The starting design is a nanobody (VHH) modeled against a UBC core domain-containing protein from the Asgard group.

Target sequence: MSWEEGKELFKNHIADIIVRQSYKEWKLIDENDLTKGMYSTTTWRDGKTRVTEMTFNAGYPEMPPIIKVIPKPNNPCFDSEGYLHFAEFKSKLVWNRYKDHLNPLIYLIDELYSKYGLDLFFDLD

Starting nanobody sequence: QVQLQESGGGLVQAGGSLRLSCAASGTIYYINRMGWYRQAPGKERELVASISITGLTIYADSVKGRFTISRDNAKNTVYLQMNSLKPEDTAVYYCAVEARDRDKGPGFDQYWGQGTQVTVSS

Here is the predicted structure of the unmutated complex.
Amino acid sequence: MSWEEGKELFKNHIADIIVRQSYKEWKLIDENDLTKGMYSTTTWRDGKTRVTEMTFNAGYPEMPPIIKVIPKPNNPCFDSEGYLHFAEFKSKLVWNRYKDHLNPLIYLIDELYSKYGLDLFFDLD
Amino acid sequence: QVQLQESGGGLVQAGGSLRLSCAASGTIYYINRMGWYRQAPGKERELVASISITGLTIYADSVKGRFTISRDNAKNTVYLQMNSLKPEDTAVYYCAVEARDRDKGPGFDQYWGQGTQVTVSS
């Protein structure tokens, strides 16, 4: 899949999430450039409010999106700058489960929340 | 339980047309994106086309201008109009639907049809 096809897929997948009321906590980072992705501001179980950013990664959908959380969670899967290291999750194996899905971002967010306790708010209809 | 029923496949000469249909039924709470994948023998399954609930479409480069995806939300049905068919389009075509099942709790799953054979002869 070409870089342009991956970019178009990512923009479509972001648009799906943004227009649905079940994801109302997610907002576009830049209305004029959907490859910058989306962010959500949520209060986690530790009482801290965090911003989660999900942005286009070159090689999408073979590569997962870039995920950064601010402020950095106290969770070994995040580096010192708050980036989620998919290698710590055996992440290519996990991502390969979803890359054949029509919108794999939905399933990635759900798995991160349910399996690793990242408290990514994910409001479904 | 969500069920998918595909139809419209078959044998056609190069240059011909086919129209695939896939209807979702059962305990559907909500349907999101719908689409078509295909898999030729010895090859990985690939996305052919998909369409969002609001009508936003994605096409593989190899089918742009020849295939048209559409959906009827009242019938929970997705269609693939395939024109100017080539032998390279020969594959099993699979309907895929993101749906929330009323009986299986929160969250979406992706449901797959059983596949329908499309064969394009020279």
């Amino acid at each position: 899949m070409s870089w342009e096809e991956g970019k178009e897929l990512f923009k479509n997948h972001i648009a799906d999430i943004i227009v649905r009321q079940s994801y109302k906590e997610w907002k576009l980072i830049d209305e004029n450039d959907l490859t910058k992705g989306m962010y959500s501001t949520t209060t986690w179980r530790d009482g801290k409010t965090r911003v989660t950013e999900m942005t286009f990664n070159a090689g999408y959908p073979e590569m997962p999106p870039i995920i950064k959380v601010i402020p950095k969670p106290n969770n070994p899967c995040f580096d010192s700058e708050g980036y989620l290291h998919f290698a710590e999750f055996k992440s290519k194996l996990v991502w390969n489960r979803y890359k054949d899905h029509l919108n794999p971002l939905i399933y990635l967010i759900d798995e991160l929340y349910s399996k690793y306790g990242l408290d990514l708010f994910f409001d479904l209809d | 339980q969500v069920q998918l029923q595909e139809s419209g496949g078959g044998l056609v000469q190069a240059g011909g047309s086919l129209r695939l249909s896939c209807a979702a039924s059962g305990t559907i709470y909500y349907i999101n994106r719908m689409g078509w994948y295909r898999q030729a023998p010895g090859k990985e399954r690939e996305l052919v086309a998909s369409i969002s609930i609001t009508g936003l479409t994605i096409y593989a480069d190899s089918v742009k201008g020849r295939f048209t995806i559409s959906r009827d939300n009242a019938k929970n049905t997705v269609y693939l109009q395939m024109n100017s068919l080539k032998p390279e389009d020969t594959a099993v075509y699979y309907c895929a639907v993101e749906a929330r099942d009323r009986d299986k709790g929160p969250g979406f799953d992706q449901y797959w049809g059983q596949g329908t054979q499309v064969t394009v002869s020279s």

Residues are numbered sequentially along each chain, not by an antibody scheme. All complexes here are computed models, and the binding outcomes are predictions drawn from them rather than measurements.

The nanobody sits across target helices and the loop from Asp100 to Asn103. Its Arg33, Tyr37, Ala96, Glu98 and Gln110 gather around target Leu102, and Arg33 also forms a salt bridge with target Asp16. Binder Tyr30, Asn32 and Phe108 meet target Arg20, while binder Ile58 rests against target Leu9 and Asn12.

## E98D

Binder Glu98, in CDR3, lies against target Leu102 and Asn103, hydrogen-bonds to the Asn103 backbone and sits near the like charge of Asp16. The complex between the target and the E98D variant is predicted to bind more tightly than the starting design, and the variant becomes the reference.

Asp98 touches target Leu102, Ile106 and Tyr107 and hydrogen-bonds to Tyr107, while binder Ala96 eases off Leu102. The shorter acid probably fits this space better and may feel less repulsion from target Asp16.

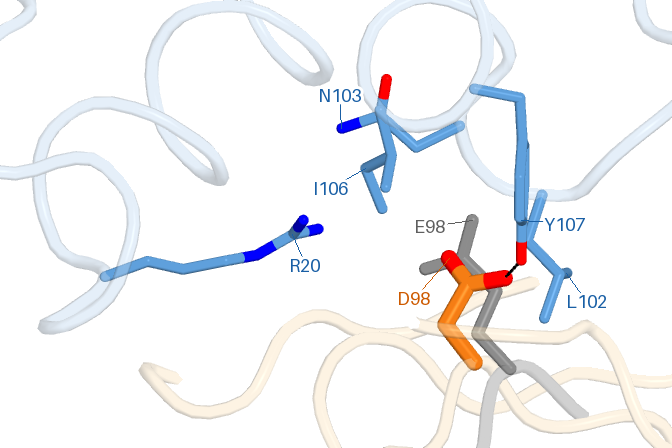
E98D, with the old side chain in gray, the new one in orange, and target Arg20, Leu102, Asn103, Ile106 and Tyr107 in blue. Only one of the repeated predictions is pictured each time, with dashes for its possible hydrogen bonds; the description keeps to bonds found in a majority of the models.

## S50R

Binder Ser50, in CDR2, only grazes target Leu102. When S50R is modeled, the complex with the target is greatly destabilized, so serine stays.

The variant has no reliable pose from which to read contacts. A long, charged arginine may simply find no room where the small serine sits.

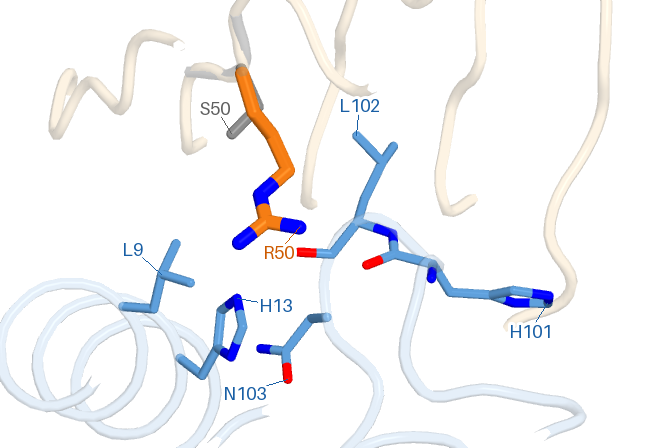
S50R laid onto the reference pose, with target Leu9, His13, His101, Leu102 and Asn103.

## Q110E

Binder Gln110, in CDR3, rests on target His101 and Leu102. It hydrogen-bonds to the Leu102 backbone, and its own backbone bonds to target Tyr107. The Q110E variant looks like a far worse binder than the reference in the prediction and is dropped.

Its placement on the target is uncertain. Glutamate has nearly the shape of glutamine, so the likely cost is chemical: an amide that can donate a hydrogen bond gives way to a negative charge that cannot.

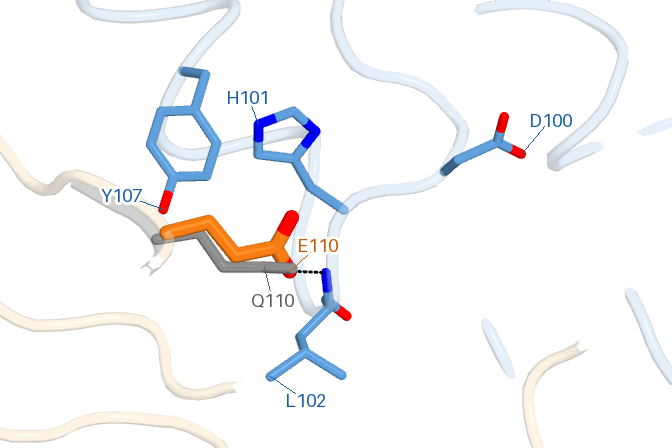
Q110E with target Asp100, His101, Leu102 and Tyr107.

## R100I

Binder Arg100, in CDR3, makes no lasting contact with the target. Incorporating R100I is expected to boost affinity, and it joins E98D in the reference.

Ile100 only brushes target Arg20, while binder Asn32 gains a hydrogen bond to target Asp16. Removing a positive charge near Arg20 may help, or the loop may settle differently, since so slight a contact explains little.

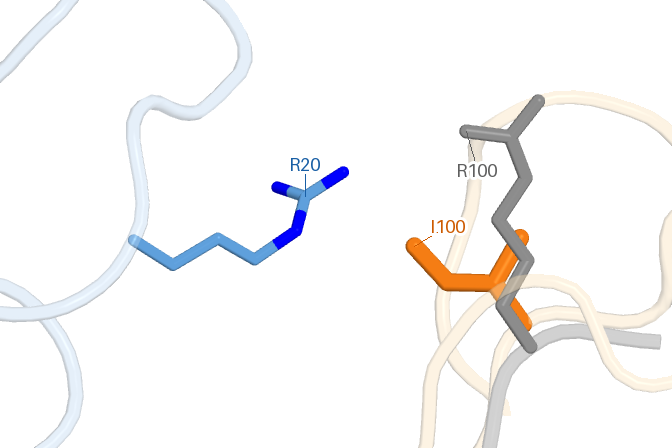
R100I with target Arg20.

## P106R

Binder Pro106, also in CDR3, has no consistent partner on the target. The complex between the target and the P106R variant is predicted to bind about as tightly as the reference, which keeps its proline.

Arg106 finds no partner either, which probably explains why such a different side chain is tolerated.

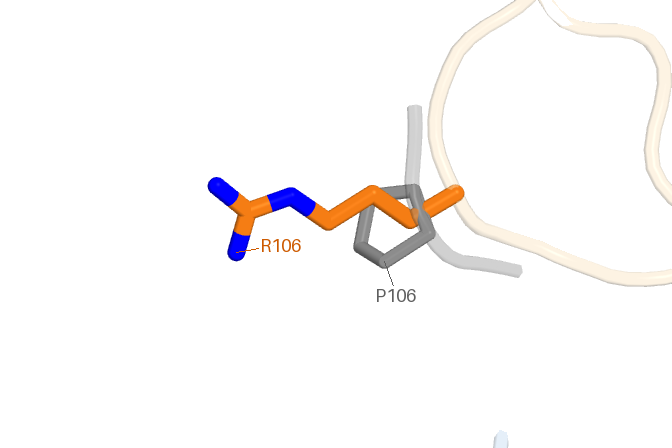
P106R, with no target residue close enough to be drawn.

## D109F

Binder Asp109, in CDR3, hydrogen-bonds through its backbone to target Tyr107. When D109F is modeled, the complex is destabilized, and the mutation is set aside.

Phe109 makes only glancing contact with Tyr107, and the hydrogen bond is gone. The bulky ring may shift the backbone out of position while offering little in return.

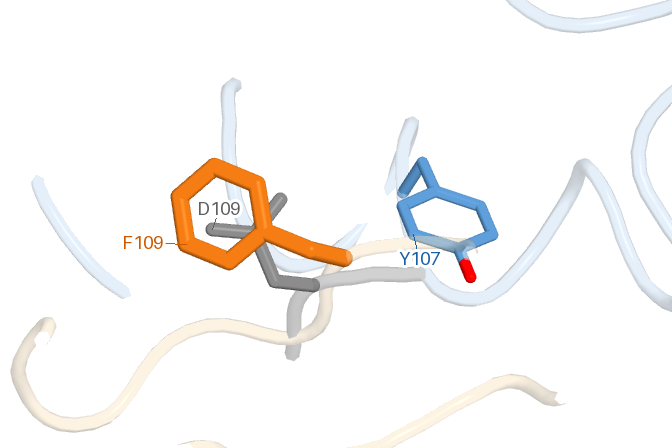
D109F with target Tyr107.

## M34Y

Binder Met34, in CDR1, is at the edge of contact with target Leu102. In the model, the M34Y variant looks like a worse binder than the reference, so methionine stays.

Tyr34 likewise hardly reaches Leu102. Binder Asp98 loses its contact with target Ile106, and binder Asp61 comes up against target Glu5, another acid. This position usually faces the nanobody core, so a larger residue may disturb the interface indirectly.

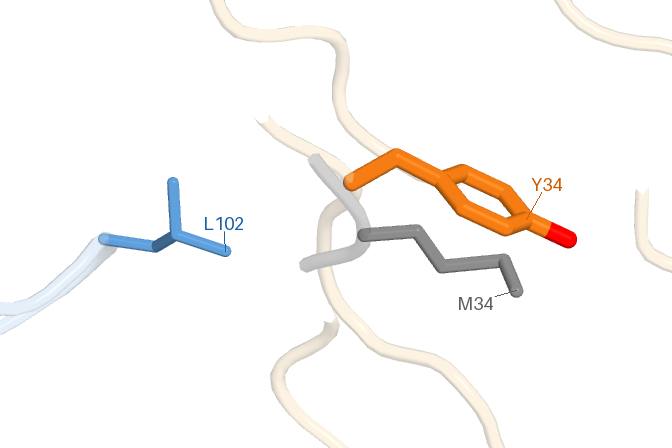
M34Y with target Leu102.

## F108M

Binder Phe108, in CDR3, lies against target Arg20, Ile106 and Tyr107. Incorporating F108M is predicted to reduce affinity, and the reference is unchanged.

Of those partners, Met108 keeps only Ile106. Binder Asn32 also loses hold of target Asp16, and binder Asp98 of target Ile106. A flexible chain, though hydrophobic, apparently cannot cover this patch as a broad ring does.

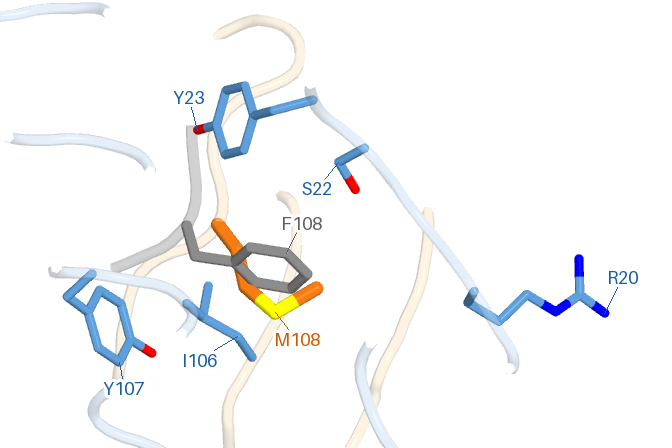
F108M with target Arg20, Ser22, Tyr23, Ile106 and Tyr107.

## F108N

This mutation replaces the same binder ring, which spans target Arg20, Ile106 and Tyr107, with a small amide. The complex between the target and the F108N variant is computed to bind less tightly than the reference, so phenylalanine stays.

Asn108 hydrogen-bonds to target Arg20, Tyr23 and Asp110 and still touches Ile106 and Tyr107. However, binder Asn32 parts from target Asp16, and binder Asp98 from target Leu102. The new bonds come at the cost of bonds to water and probably do not repay the lost aromatic surface.

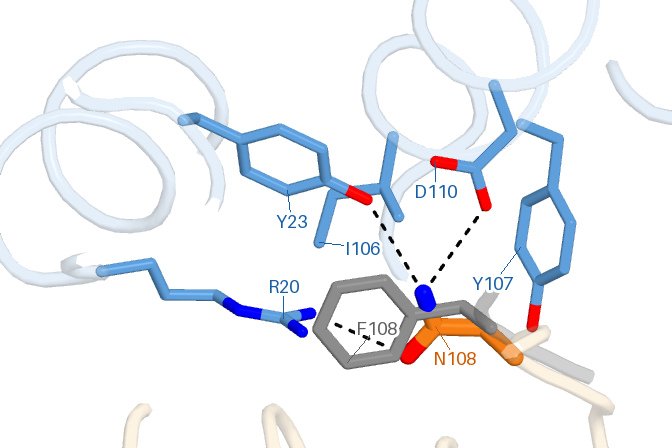
F108N with target Arg20, Tyr23, Ile106, Tyr107 and Asp110.

## A96L

Binder Ala96, at the base of CDR3, lightly touches target Leu102. When A96L is modeled, the complex is severely destabilized, and alanine is retained.

No dependable pose emerges. The larger side chain plausibly takes up space that target Leu102 needs.

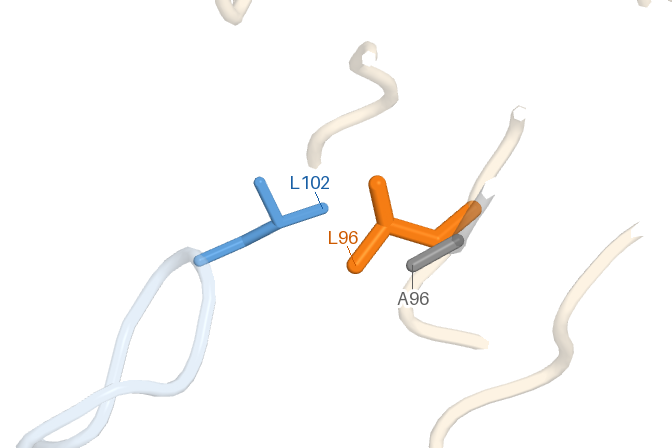
A96L with target Leu102.

## Y30N

Binder Tyr30, in CDR1, leans on target Arg20. The modeled Y30N variant looks like a much worse binder than the reference and is not kept.

Asn30 has no stable target contact. Binder Asn32 trades target Asp16 for Arg20, and binder Asp98 loses target Ile106. The likely problem is the missing ring, whose flat face suits an arginine side chain.

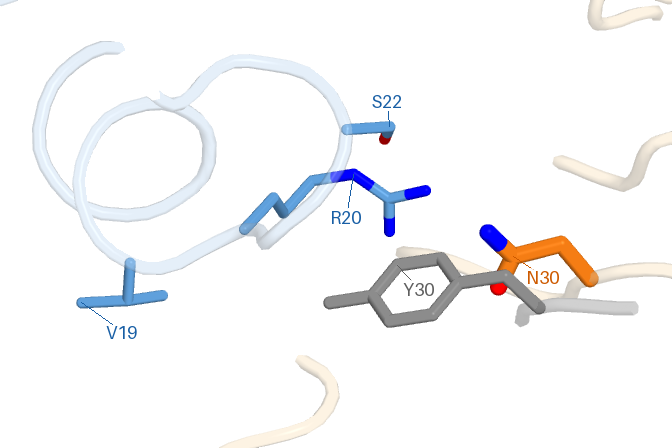
Y30N with target Val19 and Arg20.

## N32S

Binder Asn32, in CDR1, touches target Asp16 and hydrogen-bonds to it. Incorporating N32S is predicted to boost affinity, and it is carried forward with E98D and R100I.

Ser32 only skims target Asp16 and Ile106, but binder Asp98 gains a hydrogen bond to the backbone of target Asn103. The smaller residue may let its neighbors seat better, outweighing the bond it gives up.

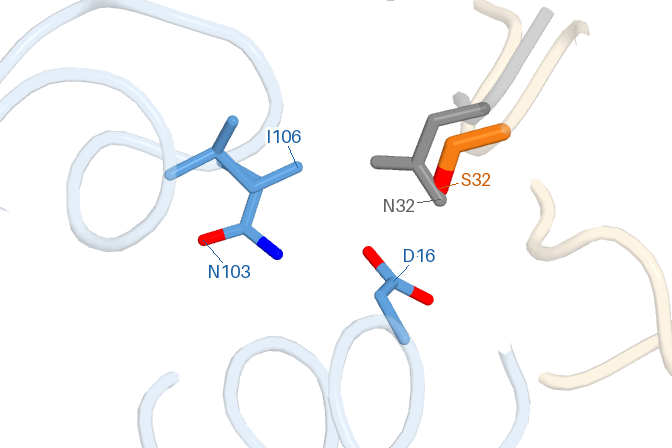
N32S with target Asp16, Asn103 and Ile106.

## R33P

Binder Arg33, in CDR1, contacts target Asn12, Asp16 and Leu102, with a salt bridge to Asp16 and hydrogen bonds to the side chain and backbone of Asn12. The complex between the target and the R33P variant is predicted to bind far less tightly than the reference, so arginine stays.

The variant cannot be placed with any certainty. Proline can supply none of those polar interactions, and its rigid backbone may also distort CDR1.

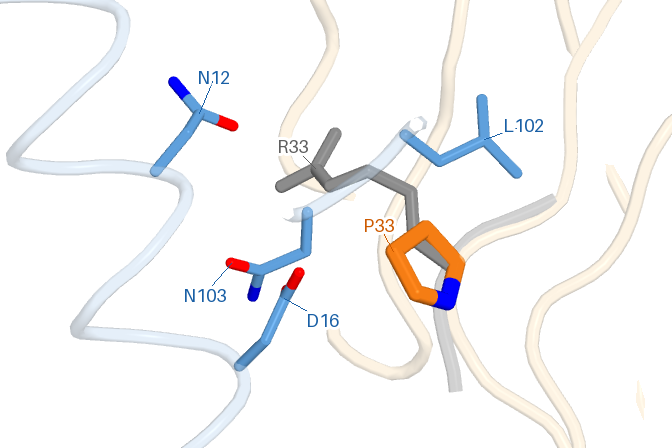
R33P laid onto the reference pose, with target Asn12, Asp16, Leu102 and Asn103.

## Y30S

Binder Tyr30 still rests on target Arg20 in the reference that carries Ser32. When Y30S is modeled, the complex is strongly destabilized, and the mutation is dropped.

Ser30 hydrogen-bonds to Arg20, as does the backbone of binder Ile31. Taken with Y30N, this suggests that the position depends on broad contact from the ring, which small polar residues do not replace even when they form bonds.

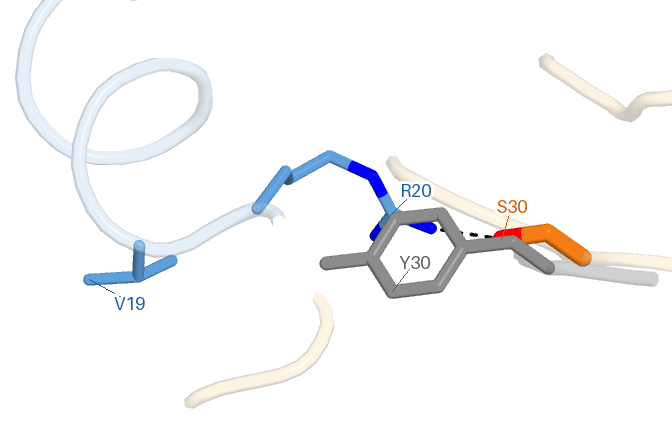
Y30S with target Val19 and Arg20.

## I58L

Binder Ile58, in CDR2, sits against target Leu9 and Asn12. In the prediction, the I58L variant looks like neither a better nor a worse binder than the reference, which keeps isoleucine.

Leu58 holds the same partners, so either branched hydrophobic shape seems to serve. Binder Asp98 comes near the like charge of target Asp16 with no evident net cost.

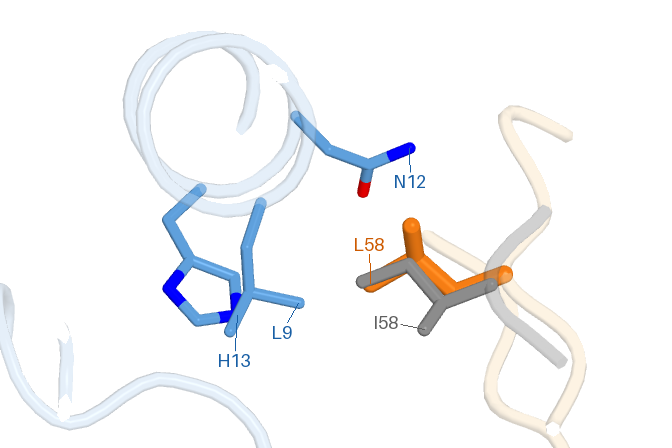
I58L with target Leu9, Asn12 and His13.

## The resulting design

The best design overall carries E98D, R100I and N32S. It is predicted to bind far better than the starting design, and its interface is modeled with confidence.

Final sequence: QVQLQESGGGLVQAGGSLRLSCAASGTIYYISRMGWYRQAPGKERELVASISITGLTIYADSVKGRFTISRDNAKNTVYLQMNSLKPEDTAVYYCAVDAIDRDKGPGFDQYWGQGTQVTVSS

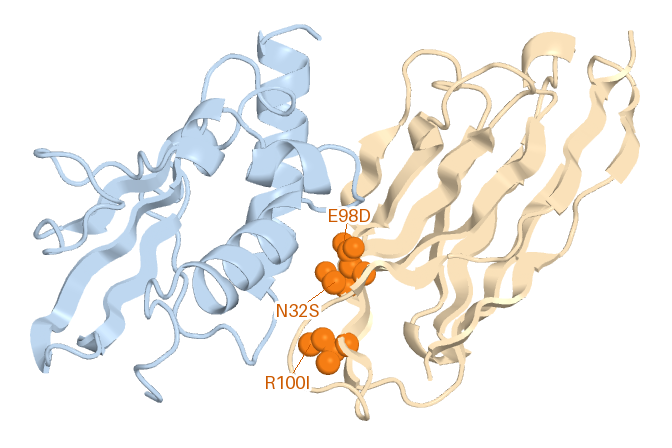
The whole final complex, with the target in pale blue, the binder in pale orange and the side chains changed by N32S, E98D and R100I as orange spheres.

## What this target wants from a binder

The predictions favor a close fit around target Leu102, secured by polar bonds. Binder Arg33 reaches target Asn12 and Asp16, the neutral amide of binder Gln110 bonds to the Leu102 backbone, and the short acid of binder Asp98 bonds to target Asn103 and Tyr107. Binder Tyr37 also bonds to the target loop, though no variant tests it.

Around target Arg20, they favor aromatic rings at binder positions 30 and 108, and isoleucine over arginine at 100. A small serine is preferred to asparagine at binder position 32, while 58 accepts isoleucine or leucine and 106 accepts proline or arginine.

The predictions argue against added bulk at binder positions 34, 50 and 96, all near target Leu102. They also disfavor proline at 33, phenylalanine at 109, a negative charge at 110, and trading the ring at 30 or 108 for a smaller side chain, even one that adds hydrogen bonds.